Interviewer: The target is beta-lactamase, with this sequence: MSVRSVVPGLWQVPIRYVNAFILDDGDGLTLIDTGMPGGHATILEAIRSLGRAPADVRRILVTHCHSDHSGGLAELKRATSAPAFMHPVDAAMVREGRALRPLSPAPGLLNRLVCRFLLPDAPTEVEPTAVEHEVADGDALPGGLRAIHVPGHCAGQIALHWPGRGGVLIAADAAANAFGLALSPMYEDLSEGRRSLARLSALDFEVAVFGHGRPILSGASKRFARMWPPAR

The starting minibinder is: MSSDKRRQMAAFAKVVAQVEKAGISDGDKASLIVSTGLSEDTIDKAIDIVKKYDDGNFDDEADEEAIEIGENILEELD

The two are predicted to dock like this:
Amino acid sequence: MSVRSVVPGLWQVPIRYVNAFILDDGDGLTLIDTGMPGGHATILEAIRSLGRAPADVRRILVTHCHSDHSGGLAELKRATSAPAFMHPVDAAMVREGRALRPLSPAPGLLNRLVCRFLLPDAPTEVEPTAVEHEVADGDALPGGLRAIHVPGHCAGQIALHWPGRGGVLIAADAAANAFGLALSPMYEDLSEGRRSLARLSALDFEVAVFGHGRPILSGASKRFARMWPPAR
Amino acid sequence: MSSDKRRQMAAFAKVVAQVEKAGISDGDKASLIVSTGLSEDTIDKAIDIVKKYDDGNFDDEADEEAIEIGENILEELD
């Protein structure tokens, strides 16, 4: 198990090619994403390795419906009894057990090679489950998190901004850092994704974490702004 | 695709990321050799396959060439 401390109170939980996160705000645990189907087991082991229990989980935030992020949700809800939070567009997908809308590769040969050879086959369905709370752009969430609607990769995708510790952006799949900071390999709507990244680049954050790839531990918002300049 | 071939393709993809960043000119090739530590022959072959893929030739021959280059990359950095 290689749970990684990102900043005090935030841990990254790698699950094969995807990351989930555990946030401890002193009042309980918030889980952010759930891995692919079966990924709940890795997250529960991560919780145990931190000296905590499933009963300490107060809520499960899911950034978007793709099966590598929502795949463990039903099982984690059963194990923790915690409610799920999602943007309404992708919440509707997960309630019906759906995990995928049509995607297209982002530009460039690297992304085409990733899409052709390096992405594992992912289920297009997940176990249907209730999503008790819908999250809108700008919502203040428990744990001191602020939700940001970041459509593009997924129409119902949420990023999270945590102003503590110099600012942390949990970018989900709005971007990736597997081969350096870049667009994610695929988008439902790339133009929308670029606009979402420009909005994220306007925030202050020293740290960024991603659904895929390594964290940026310092200077993250400057790197975002260099790559995706903020809208004026 | 076997796990070995996937690992070899991943090695190739890392070089592709640097080629896309640097470009394909002769000056860019020297920079690629220095930054990767790979032989000029391996960099030449990688650039040729990048050009083949950029022309839209996603076929089994191009894929096998990319995998072979990935194997060479792994051996040279071993």

Designer: All the structures here are computed, and so is every verdict on whether a mutation helps, harms or leaves binding alone; nothing is measured.

Interviewer: What happens with M1→W at the binder's N-terminus, together with Y53→T in helix 3?

Designer: That variant ranks worse than the start, which remains the reference. Neither design can be placed reliably on the target, so there are no contacts to explain the drop.

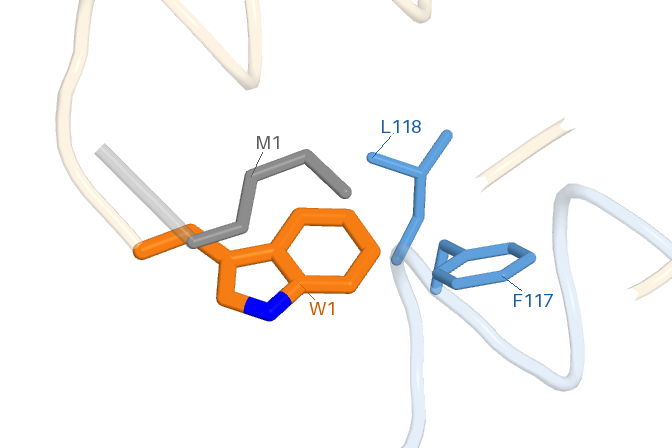
M1→W near target F117 and L118, with the old side chain gray, the new one orange and target residues blue. These views use one predicted model apiece and draw its polar contacts as dashes; the discussion ignores those that don't recur across predictions.

Interviewer: And M9→F, in helix 1?

Designer: It is predicted to bind much more tightly and becomes the reference. With methionine the docking was uncertain, whereas F9 settles against the target's L113, V114 and F117. A rigid aromatic ring probably gives the binder an anchor on this hydrophobic helix.

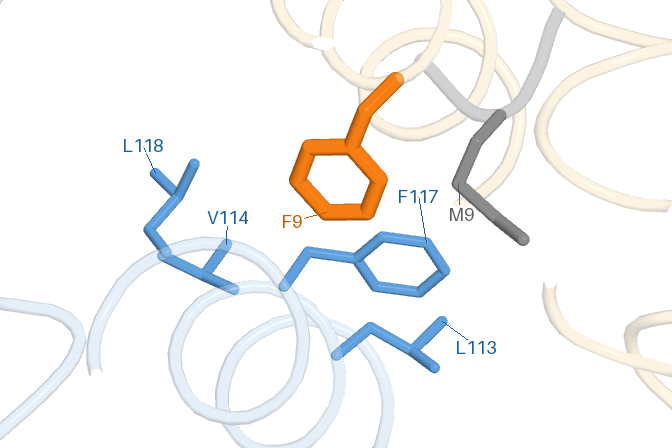
M9→F with target L113, V114, F117 and L118.

Interviewer: What about A10→F with K14→R, in the same helix?

Designer: The pair scores above the reference, and both are carried forward. A10 only grazed the target's F179, while F10 reaches both L118 and F179. R14 lies against F179, as the lysine did. Elsewhere, binder R6 meets target Y17 and binder V16 meets L109. The added nonpolar surface at position 10 is a plausible cause, but the mutations arrive together, so neither can claim the credit.

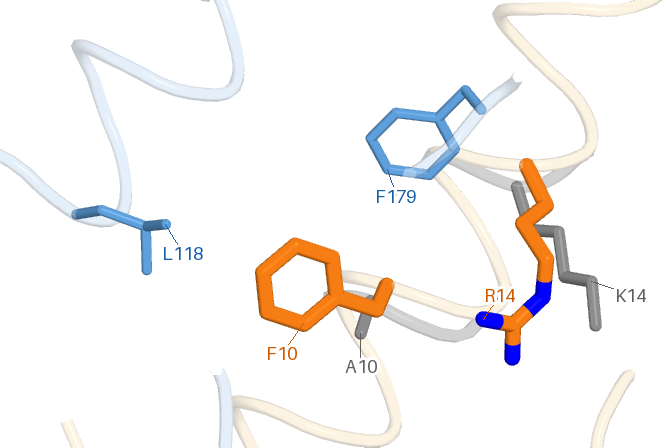
A10→F and K14→R with target L118 and F179.

Interviewer: How does D59→M, in a binder loop, fare?

Designer: It ranks far worse. D59 only brushed the target's R116, and methionine makes no lasting contact. The neighbouring binder residue F58, however, loses both its packing and its backbone hydrogen bond with R116. The aspartate may hold the loop in a shape that presents F58.

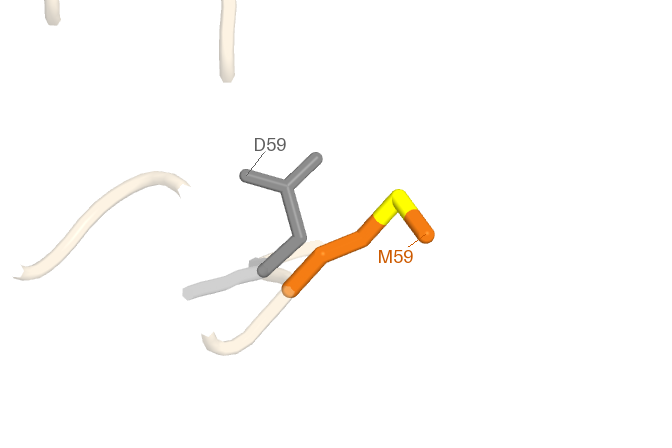
D59→M, with the old binder laid onto the new pose and no target residue near enough to draw.

Interviewer: Back in helix 1, what does R14→L do?

Designer: Predicted binding is much weaker. Both side chains rest on the target's F179, so the contacts don't account for it. Arginine and the earlier lysine can each set a positive charge against an aromatic ring, which leucine cannot, but that is conjecture.

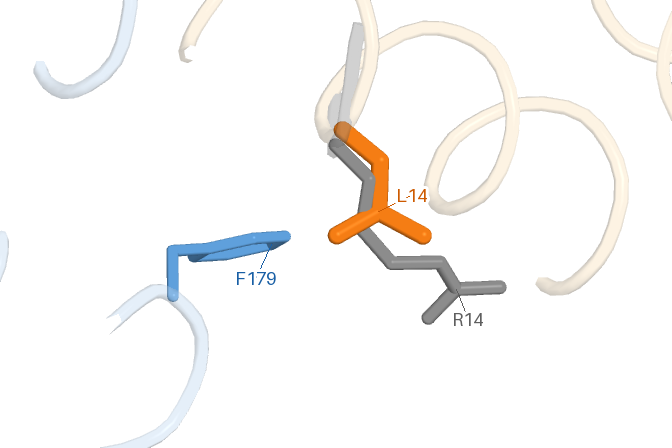
R14→L with target F179.

Interviewer: And next door, A13→L?

Designer: This scores far below the reference. Alanine touched the target's F179, and leucine adds L110, L113 and V114. Touching more is not necessarily fitting better: I suspect the space is too tight for leucine.

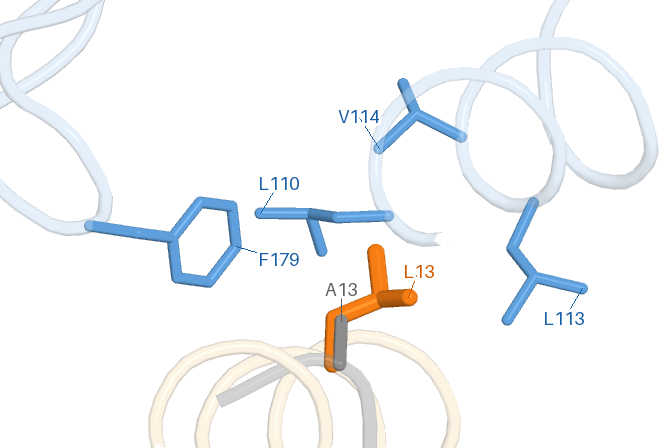
A13→L with target L110, L113, V114 and F179.

Interviewer: What comes of reversing a charge with D63→K, in helix 4?

Designer: The variant is predicted to bind far more weakly. D63 lay against the target's R116 and F117 and formed a salt bridge with R116. Lysine keeps only F117. Binder Y53 also loses L113, and F58 loses L109 and R112. Replacing an attractive charge with a repulsive one seems to loosen that whole side of the interface.

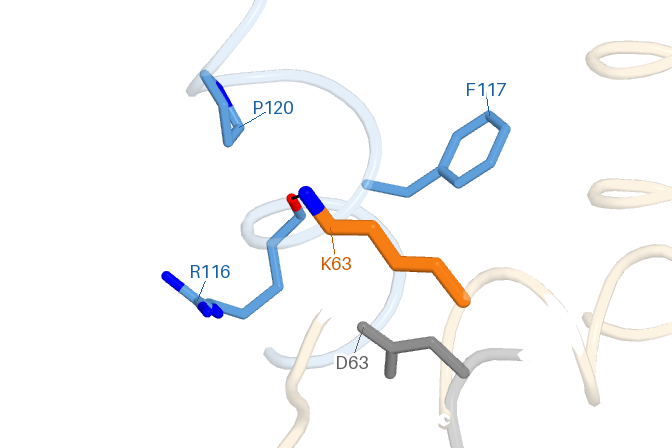
D63→K with target R116, F117 and P120.

Interviewer: What about F9→S?

Designer: It ranks much worse. The ring's contacts with target L113, V114 and F117 give way to a complex that can't be modelled with confidence. A small polar serine presumably leaves that hydrophobic patch uncovered.

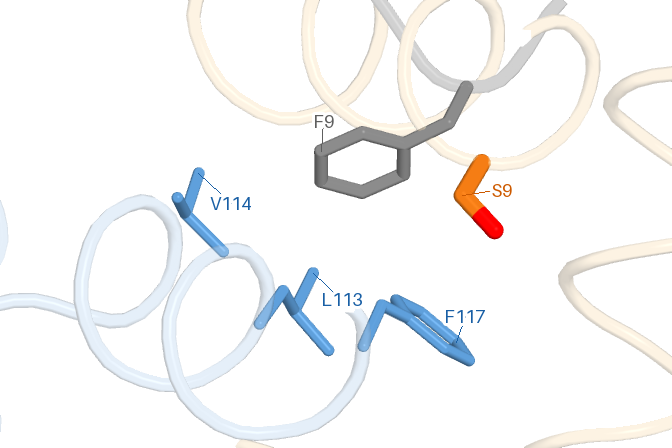
F9→S with target L113, V114 and F117.

Interviewer: And D44→S, in helix 3?

Designer: It falls far below the reference. Neither residue holds any contact with the target, yet the binder shifts. Its F9, A17 and I49 pick up target L118, F179 and L109 respectively, while M1 loses F117 and D121, and R6 loses Y17. The effect looks indirect, perhaps through the binder's own fold, and the contacts don't reveal its cause.

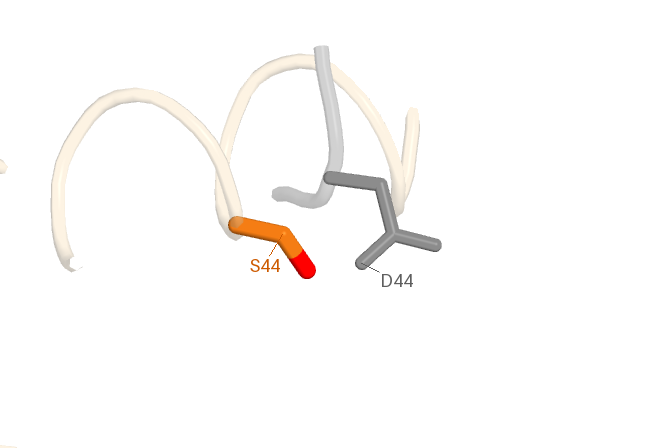
D44→S, with no target residue close enough to show.

Interviewer: Suppose F9→L is combined with D63→K?

Designer: That ranks worse, so the reference stands. L9 touches the target's F117 and L118 but gives up L113 and V114, and K63 again lacks the salt bridge. Binder F12 gains L113 and F58 gains F117, while M1 loses its hold and R6 moves away from the target's like-charged R16. The drop is smaller than with D63→K alone, so it can't be pinned on leucine, which may be a workable hydrophobic substitute.

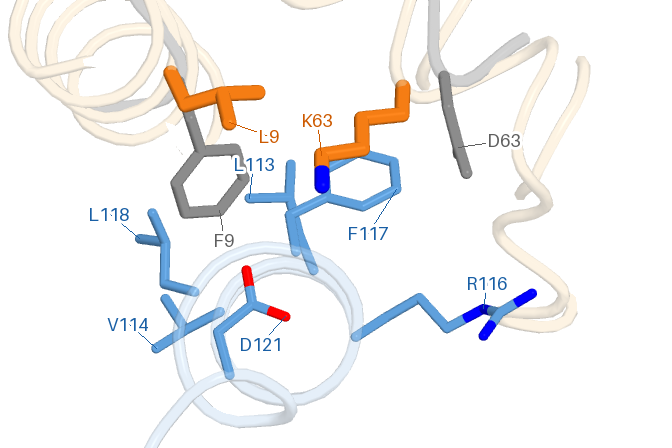
F9→L and D63→K with target L113, V114, R116, F117, L118 and D121.

Interviewer: What does M1→T do by itself?

Designer: It is expected to bind much more weakly. M1 lay on the target's F117 and made a backbone hydrogen bond to D121, and threonine sustains neither. The long, flexible side chain may pin the terminus where that bond can form.

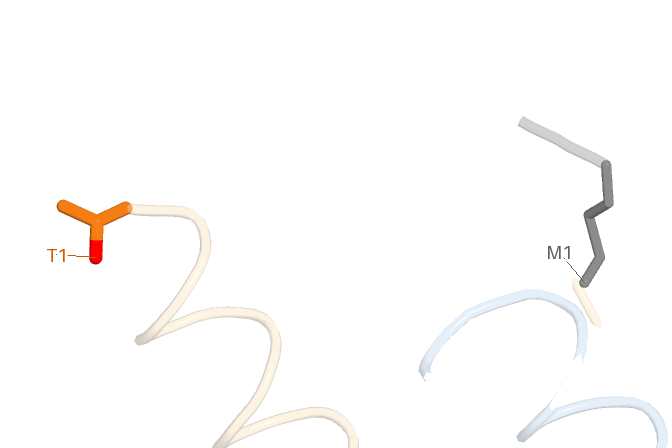
M1→T, with the old binder superposed on the new pose and no target residue within drawing range.

Interviewer: How about V16→A with A17→E, in the binder's helix 1?

Designer: Together they score far below the reference. Valine nestled against the target's L109, L110 and L113, whereas alanine just skims L109 and L113. A17 lightly touched L110 and F179, and glutamate now presses on L110. Binder A13 loses F179, Y53 loses L109, and E20 loses its hydrogen bond to L110's backbone, although F12 gains L113 and D54 gains a salt bridge with R112. Either thinner packing or a charge beside leucine could be responsible.

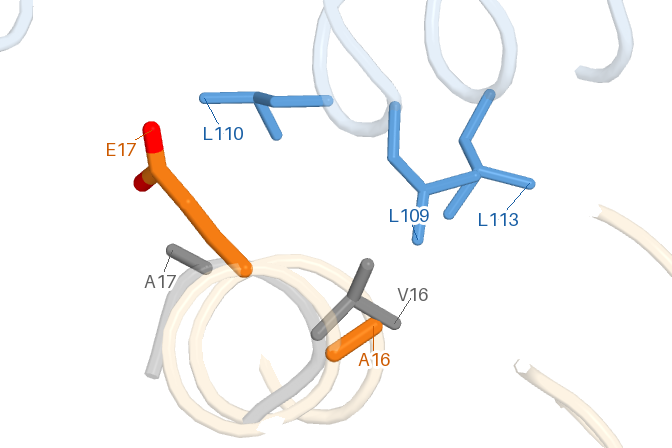
V16→A and A17→E with target L109, L110 and L113, the old binder overlaid on the new pose.

Interviewer: And R6→L, early in helix 1?

Designer: It is predicted to bind more tightly and becomes the reference. R6 touched the target's Y17 but sat close to its R16, positive beside positive. Leucine keeps Y17 and adds L118. Binder F10 now reaches Y17 too, though V16 lets go of L109. Relief from repulsion and extra hydrophobic contact probably both contribute.

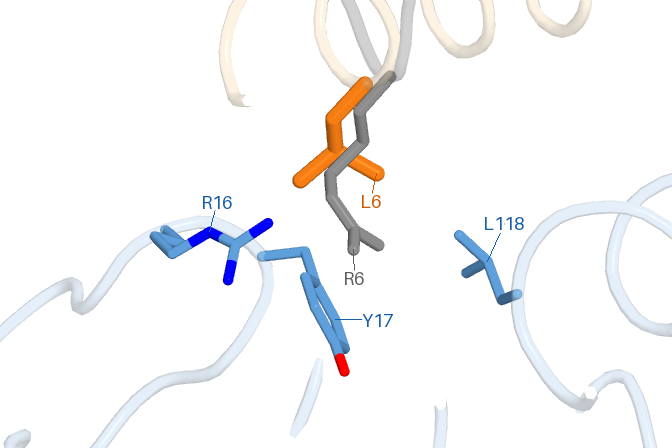
R6→L with target R16, Y17 and L118.

Interviewer: What happens with Y53→F, in helix 3?

Designer: It ranks worse. Both rings contact the target's L109 and L113, but binder E20 loses its packing with L110, and F58 loses L109 and R112. The hydroxyl may help position these neighbours, though no hydrogen bond from it to the target is evident.

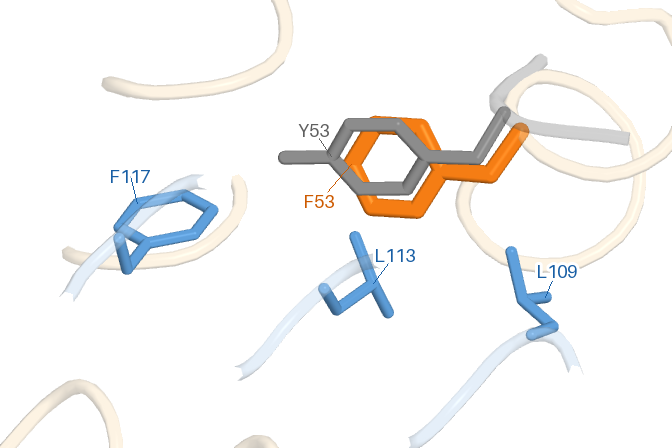
Y53→F with target L109, L113 and F117.

Interviewer: And F9→R?

Designer: That scores far below the reference. Arginine retains the target's F117 but loses L113 and V114. Binder M1 comes away from F117 and D121, and F10 from Y17. New contacts from V16 to L109 and A17 to L110, and a salt bridge from D60 to R116, don't make up for it. A charged side chain appears ill suited to this nonpolar patch.

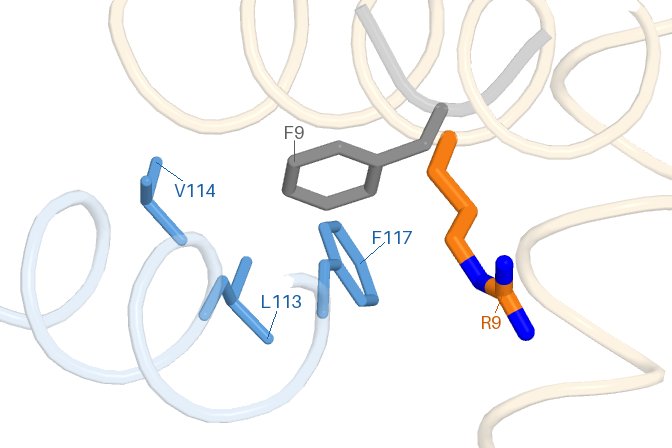
F9→R with target L113, V114 and F117.

Interviewer: Which design comes out best overall?

Designer: The one carrying R6→L, M9→F, A10→F and K14→R. It ranks far better than the start, and its interface is predicted with confidence.

Its sequence is: MSSDKLRQFFAFARVVAQVEKAGISDGDKASLIVSTGLSEDTIDKAIDIVKKYDDGNFDDEADEEAIEIGENILEELD

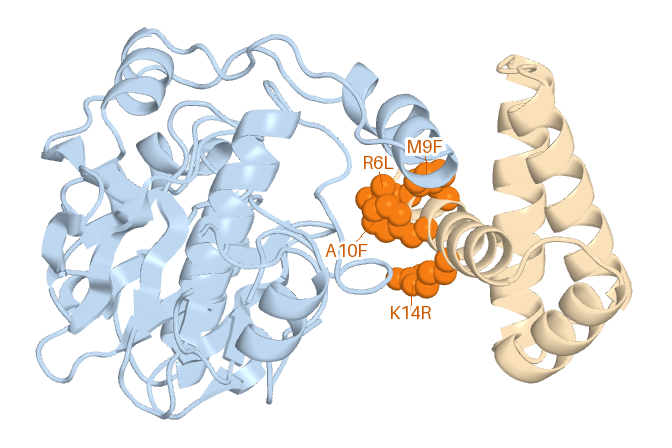
The whole final complex, with the target pale blue, the binder pale orange and side chains that differ from the start as orange spheres.

Interviewer: So what does this target want from a binder?

Designer: The predictions favor hydrophobic cover for the target's helical stretch from L109 to L118, and for its loop residues Y17 and F179. Binder helix 1 supplies much of it, with phenylalanine at 9 as the anchor, leucine at 6, and F10 and V16 alongside. Beside F179, they prefer a small alanine at 13 and arginine over leucine at 14.

Around that core, they favor keeping methionine at 1, tyrosine at 53, and an acidic residue at 63 to pair with target R116. In the best model, binder E20 also hydrogen-bonds to the backbone of L109 and L110, F58 spans L109, R112, L113 and R116, and V50 and I67 cover L109 and F117 respectively.

They disfavor a polar or charged residue at 9, extra bulk at 13, and positive charge facing the target's R16 or R116. They also caution against treating the binder's D44 and D59 as free to change just because they make little or no contact.